The starting design is a nanobody modelled against LmbU, a protein from Actinomycetes. It sits on a mostly helical surface, holding on through CDR2, CDR3 and a few framework residues. All structures and binding effects described here are computed, and none is an experimental finding.

Target sequence: MTKRSLTAVTRPTAGDSHRAAAPTSDRILTTRVGLQIPEAVTFDGWERAGTHLSRIIDTSSWCLGDWLVFGKRRYQDRYRRAVDAVGLDYQTLRNYAWVAGRFELSRRRESLSFQHHAEVAALPAETQDYWLDVAQEGGWSRSALRRAVRDAARRASAGSASVALPRVLVPQDNVELWRRAARYAERDLGPWVIETLNQAAARALG

Starting nanobody: QVQLVETGGGLVQPGGSLRLSCTASGFTFSDYAMTWYRQAPGKQRELVAVIRVKDGLENYTDSVRGRFTISRDNTKNMVYLQMNSLKPEDTAVYYCNVLKKKSWGQGTQVTVSS

Numbering runs sequentially along each chain, without an antibody scheme. The binder's CDR2 covers a hydrophobic patch formed by the target's Y130, W131, V134 and W140, while CDR3 meets the target's acidic D133 and E137. Each round replaces binder residues in the parent sequence, meaning the best design so far.

Round 1 makes the replacements E58D and K100L. In CDR2, E58 has a backbone hydrogen bond with the target's R155. In CDR3, K100 lies against the target's D133 and E137, forming a salt bridge with D133, but is also near its positive R109. Is the pair predicted to bind more strongly than the parent sequence?

Result: No, predicted binding weakens greatly, and the model finds no reliable pose. Losing a positive charge beside two acids may contribute, though E58D could share the blame.

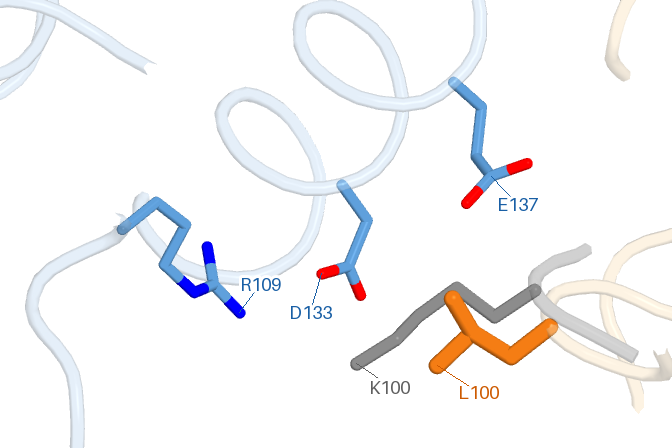
K100L laid onto the parent's pose near target R109, D133 and E137, with the old side chain gray, the new one orange and target residues blue. Throughout, dashed lines are the polar contacts of just the one model drawn; the discussion ignores those that don't recur across predictions.

Round 2 combines E58G with L99H. E58 makes its backbone bond to the target's R155, and L99 in CDR3 rests on the target's D133 and E137. Do these replacements weaken the modelled interaction?

Result: Yes, severely, leaving no dependable placement. Glycine may loosen CDR2, and histidine may fit poorly where leucine lay.

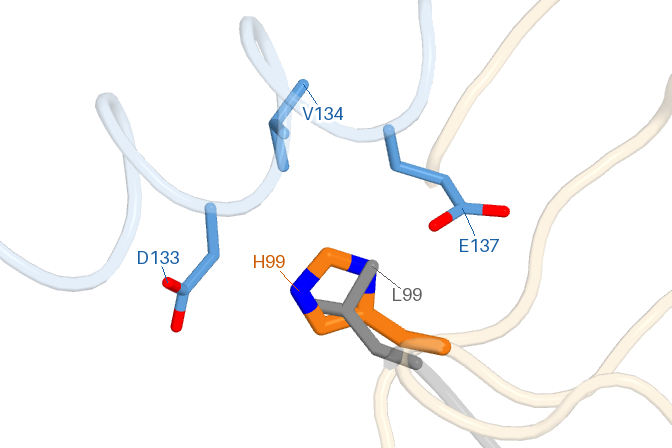
L99H beside target D133, V134 and E137.

Round 3 tries V50I and N59K in CDR2. V50 touches the target's V134, while N59 hydrogen-bonds to the target's Y130 and lies against its W131 and W140. In what direction, if any, would predicted binding move?

Result: Steeply downward, with no convincing pose. A long, charged lysine is plausibly hard to bury among these rings, and isoleucine may add crowding.

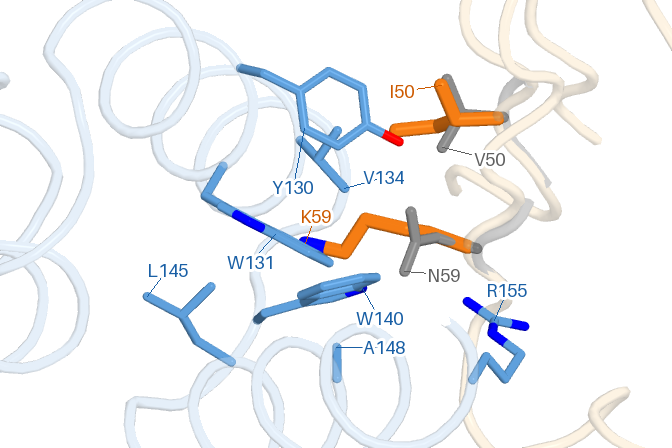
N59K and V50I laid onto the parent's pose near target Y130, W131, V134 and W140.

Round 4 introduces G56N in CDR2 and K101N in CDR3, where neither old residue steadily touches the target. Would they be expected to raise or lower binding?

Result: Lower it, most likely by a wide margin. The binder has no trustworthy pose, and the contacts offer no explanation.

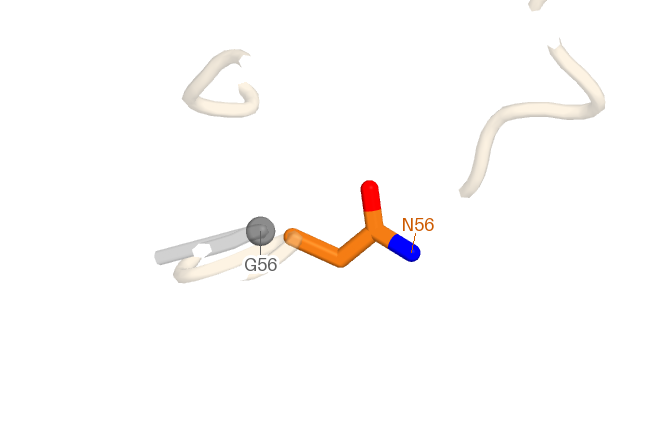
G56N laid onto the parent's pose, with no target residue close enough to draw.

Round 5 pairs N59D with K100I. N59 sits among the target's Y130, W131 and W140, and K100 bridges to the target's D133. Does the model predict stronger binding?

Result: No, it predicts far weaker binding and cannot place the binder with confidence. The pair puts a charge by the aromatic patch and removes one by the acids, and either could be costly.

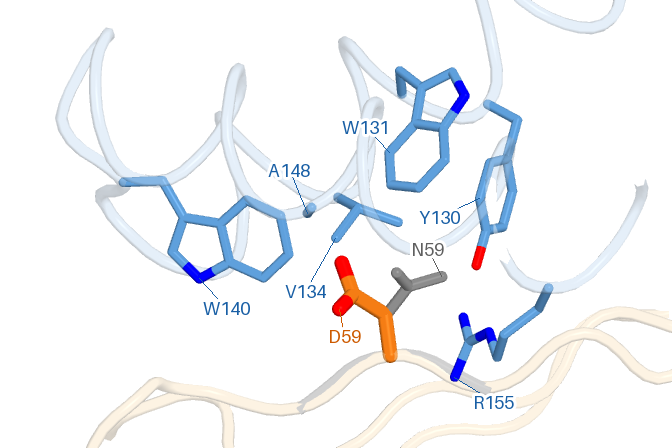
N59D laid onto the parent's pose near target Y130, W131 and W140.

Round 6 tests R52L and E58D in CDR2. R52 leans on the target's Y130, and E58 bonds through the backbone to the target's R155. Is the interaction predicted to weaken?

Result: Yes, sharply, and no credible pose emerges. Arginine's flat, charged tip can interact favorably with an aromatic ring in a way leucine cannot, but E58D clouds that reading.

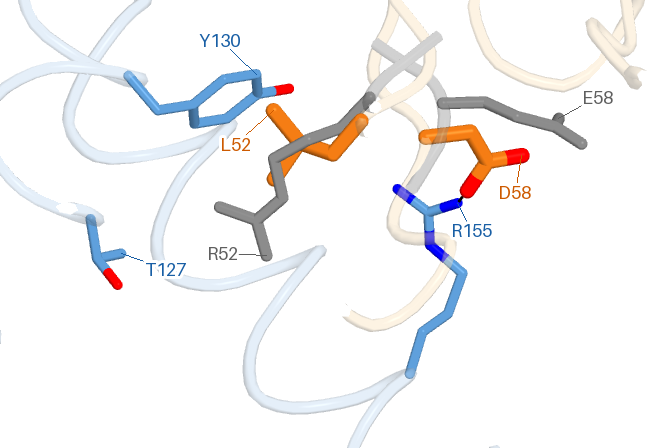
R52L and E58D with target T127, Y130 and R155.

Round 7 makes V53A and K100R. V53 in CDR2 has no lasting target contact, while K100 pairs with the target's D133 and lies near its E137 and R109. Which way, if at all, would modelled binding shift?

Result: Strongly upward, and both replacements enter the parent sequence. R100 keeps the D133 salt bridge and no longer has a close like-charge contact with R109. A53 stays clear of the target, and the binder's N59 loses its hydrogen bond to the target's Y130. Arginine may suit the acidic patch better, but alanine could also help by altering the loop.

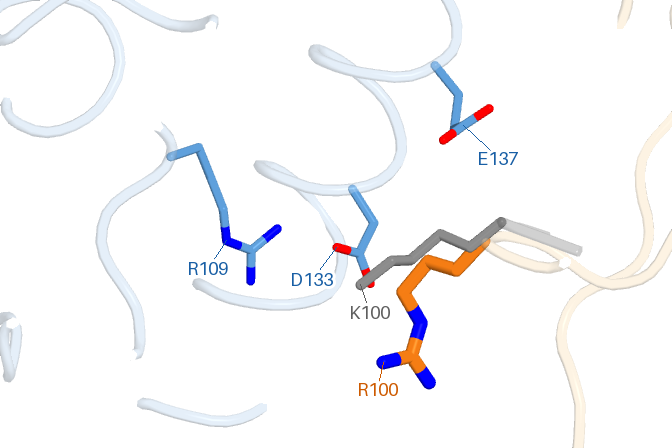
K100R with target R109, D133 and E137.

Round 8 brings in A33L and R52K. A33 in CDR1 only grazes the target's Y130, and R52 rests against the same ring. Should the pair be expected to raise or lower binding?

Result: Lower it considerably, in all likelihood, and the pose becomes uncertain. Lysine retains the charge, so arginine's shape may matter, or leucine may fit badly at 33.

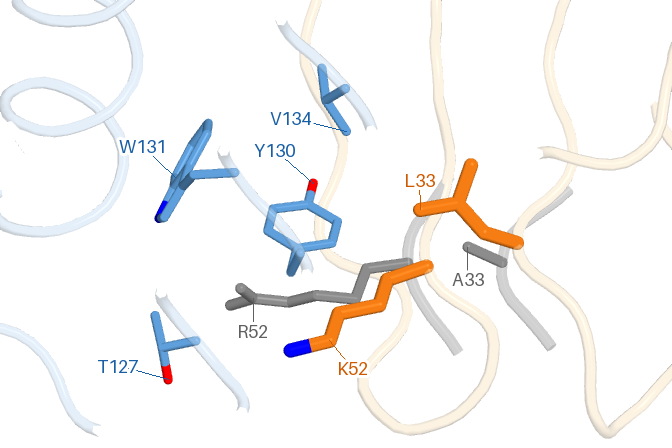
R52K and A33L near target Y130, W131 and V134.

Round 9 tries A33P and L99V. A33 brushes the target's Y130, while L99 now spans the target's Y130, D133, V134 and E137. Is stronger binding predicted?

Result: No, predicted binding falls a long way, without a settled pose. Valine may lack leucine's reach, and proline may distort CDR1.

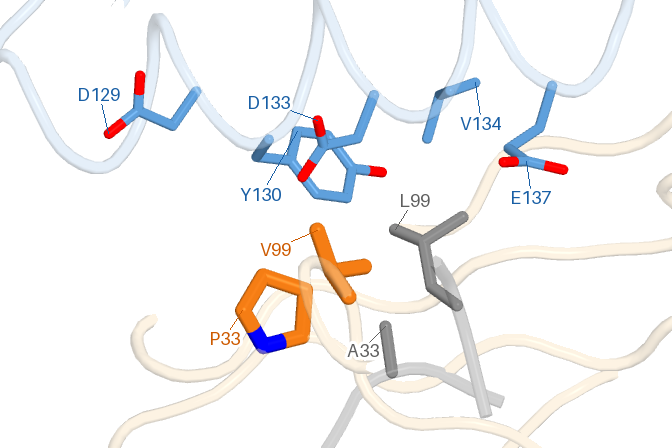
L99V and A33P near target Y130, D133, V134 and E137.

Round 10 combines A53V with G56N, at CDR2 positions that make no steady target contact. Do they weaken the computed interaction?

Result: Yes, greatly. Neither new residue engages the target, and the binder's N59 even regains its hydrogen bond to the target's Y130, so contacts do not explain the loss. R100 is still present, which hints that alanine at 53 contributed in round 7.

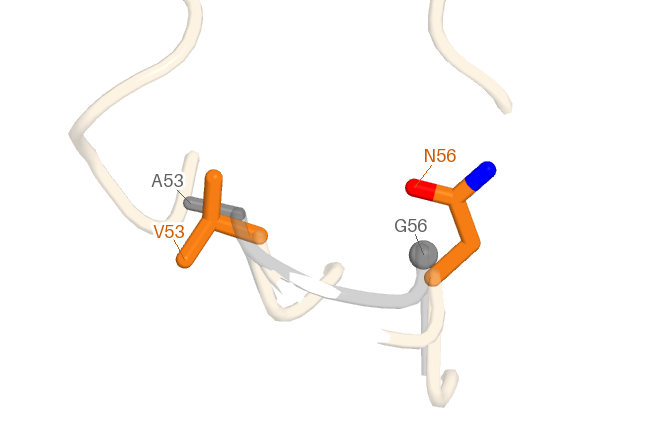
A53V and G56N, with no target residue close enough to draw.

Round 11 pairs A33H with G56N. A33 scarcely reaches the target's Y130, and G56 has no regular partner on the target. In what direction, if any, would predicted binding go?

Result: Upward, and both replacements join the parent sequence. H33 packs against the target's Y130, the hydrogen bond from the binder's N59 to that tyrosine returns, and N56 makes no steady contact. Ring-against-ring packing is a plausible source of the gain, though histidine is not tested alone. G56N is evidently tolerable here, which casts more suspicion on valine in round 10.

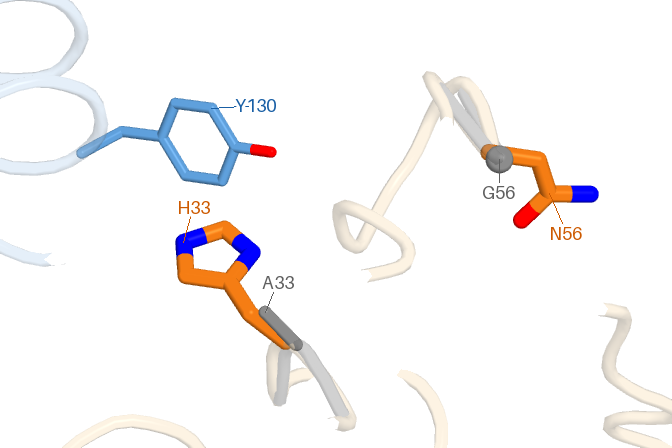
A33H and G56N with target Y130.

Round 12 introduces V50W and L99N. V50 meets the target's V134, and L99 covers the target's Y130, D133 and E137. Would these be expected to raise or lower binding?

Result: Most likely lower it a great deal, as no reliable pose is found. Tryptophan may be too large for valine's space, and asparagine gives up leucine's nonpolar surface.

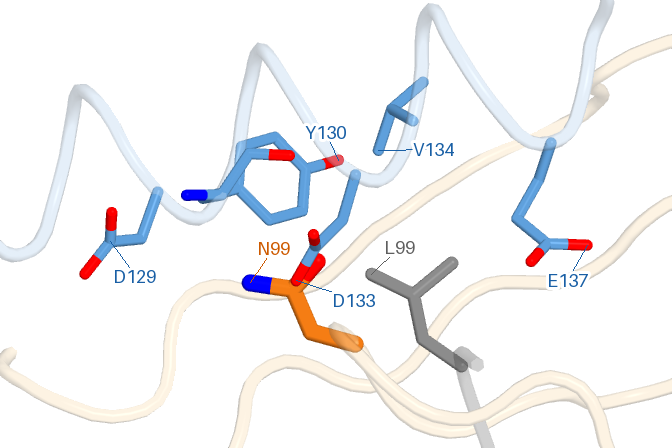
L99N near target Y130, D133, V134 and E137.

Round 13 tests E58W and N59L. E58 has its backbone bond to the target's R155, while N59 hydrogen-bonds to the target's Y130 and touches its W131 and W140. Is binding predicted to exceed that of the parent sequence?

Result: No, predicted binding weakens. W58 keeps the backbone bond and adds packing on R155. L59 touches the target's Y130, W131 and V134 but loses the hydrogen bond and W140. Elsewhere, the binder's V50 gains contact with Y130, and its R100 loses a hydrogen bond to the target's Q136. The extra packing apparently fails to repay what is lost.

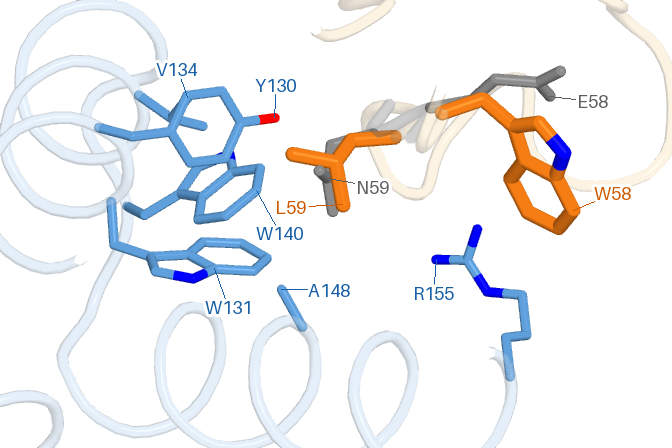
N59L and E58W near target Y130, W131, V134, W140 and R155.

Round 14 makes L99I and R100L. L99 lies on the target's Y130, D133 and E137, while R100 now forms salt bridges with both acids and a hydrogen bond to the target's Q136. Does the modelled interaction weaken?

Result: Yes, it does. I99 trades Y130 for the target's V134, and L100 touches both acids but cannot make arginine's polar bonds. The binder's K102 also loses its salt bridge to E137. Leaving these acids without positive partners is a likely cost.

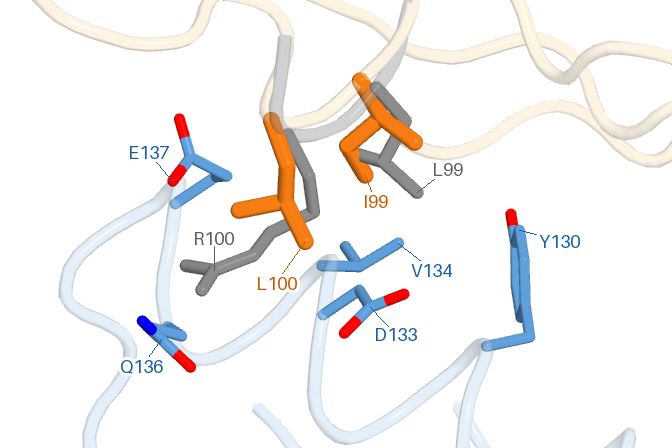
L99I and R100L with target Y130, D133, V134, Q136 and E137.

Round 15 combines V50Y with R52K. V50 contacts the target's V134, and R52 the target's Y130. Where, if anywhere, would predicted binding move?

Result: Far downward, with no dependable pose. This fits both earlier suspicions, limited room at 50 and a preference for arginine at 52, without separating them.

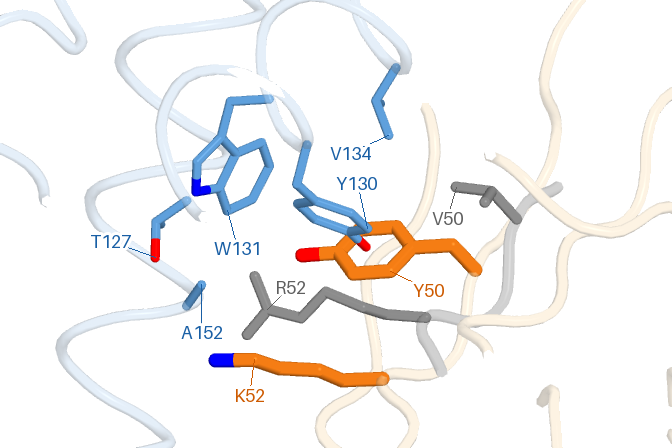
V50Y and R52K near target Y130, W131 and V134.

Round 16 tries V50I and L57Y. V50 touches the target's V134, and L57 in CDR2 nestles against the target's W131 and A152. Is the pair expected to raise or lower binding?

Result: Lower it markedly, most likely. I50 still touches V134. Y57 hydrogen-bonds to the backbone of A152 and packs on the target's A152 and R155, but leaves W131. The binder's E58 loses its bond to R155, and its R100 loses the bonds to the target's Q136 and E137. The larger side chains may nudge the whole interface out of alignment.

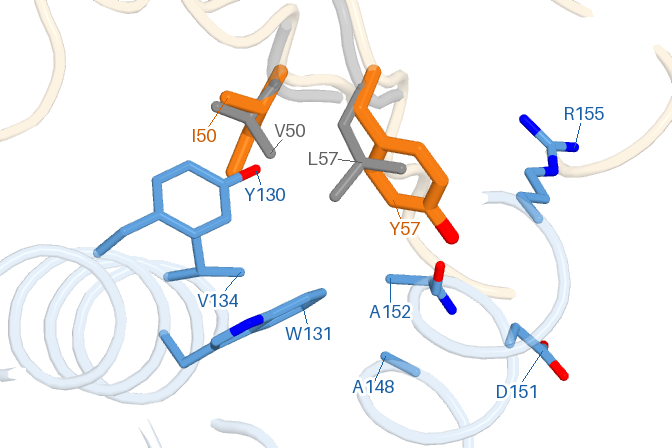
L57Y and V50I near target W131, V134, A152 and R155.

Round 17 pairs E58L with N59I. E58 makes the backbone bond to the target's R155, and N59 bonds to the target's Y130 beside its W131 and W140. Is stronger binding predicted?

Result: No, predicted binding is much weaker. L58 only skims R155, and I59 packs on the target's Y130, W131, V134 and W140 without a hydrogen bond. The binder's V50 leaves V134, and its D62 and K102 lose their salt bridges to the target's R147 and E137, respectively. Such scattered losses suggest that the binder shifts in its seat.

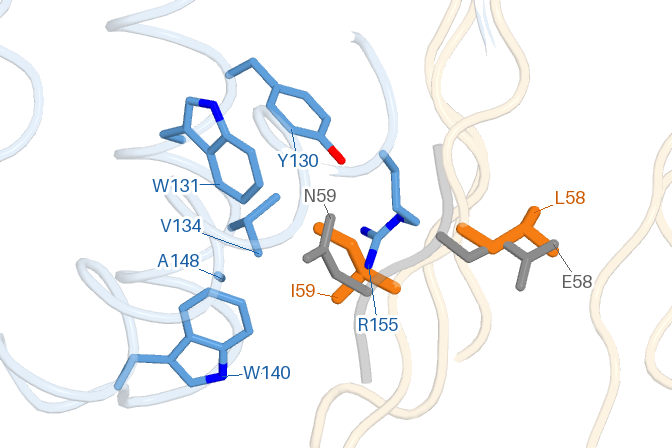
N59I and E58L near target Y130, W131, V134, W140 and R155.

Round 18 introduces R52F and L99I. Both old residues touch the target's Y130, and L99 also reaches its D133 and E137. Do the replacements weaken the predicted interaction?

Result: Yes, heavily, and the binder cannot be placed reliably. L99I keeps a pose in round 14, so suspicion leans toward phenylalanine being a poor substitute for arginine.

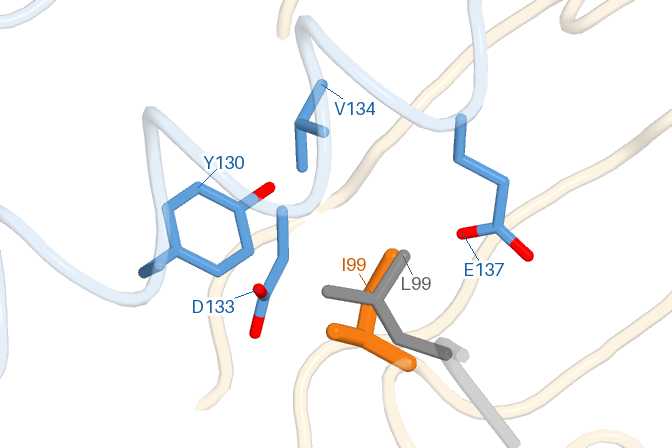
L99I near target Y130, D133, V134 and E137.

The best design overall comes from round 11 and carries A33H, V53A, G56N and K100R. It is predicted to bind far better than the start, with moderate confidence in its interface.

Final nanobody: QVQLVETGGGLVQPGGSLRLSCTASGFTFSDYHMTWYRQAPGKQRELVAVIRAKDNLENYTDSVRGRFTISRDNTKNMVYLQMNSLKPEDTAVYYCNVLRKKSWGQGTQVTVSS

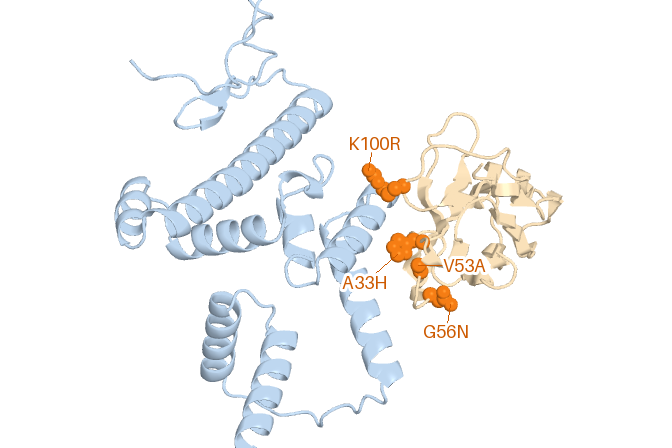
The whole final complex, target pale blue and binder pale orange, with side chains that differ from the start as orange spheres.

Because replacements come in pairs, preferences at single positions remain inferences. At the target's hydrophobic patch, the predictions favor a close fit: binder H33 and R52 against Y130, a compact V50 on V134, L57 on W131 and A152, and a neutral, polar N59 beside Y130, W131 and W140. At the target's D133 and E137, they favor leucine at binder position 99 for packing and arginine at 100 for salt bridges, supported by the binder's K102, Y37 and L47 around E137. The binder's E58 and D62 hold the target's R155 and R147, respectively, and a small alanine seems preferable at binder position 53 despite making no steady contact.

The predictions argue against added bulk at binder positions 50 and 57, charged or purely hydrophobic residues at 59, a hydrophobic residue at 100, and the substitutes tried for R52, E58 and L99.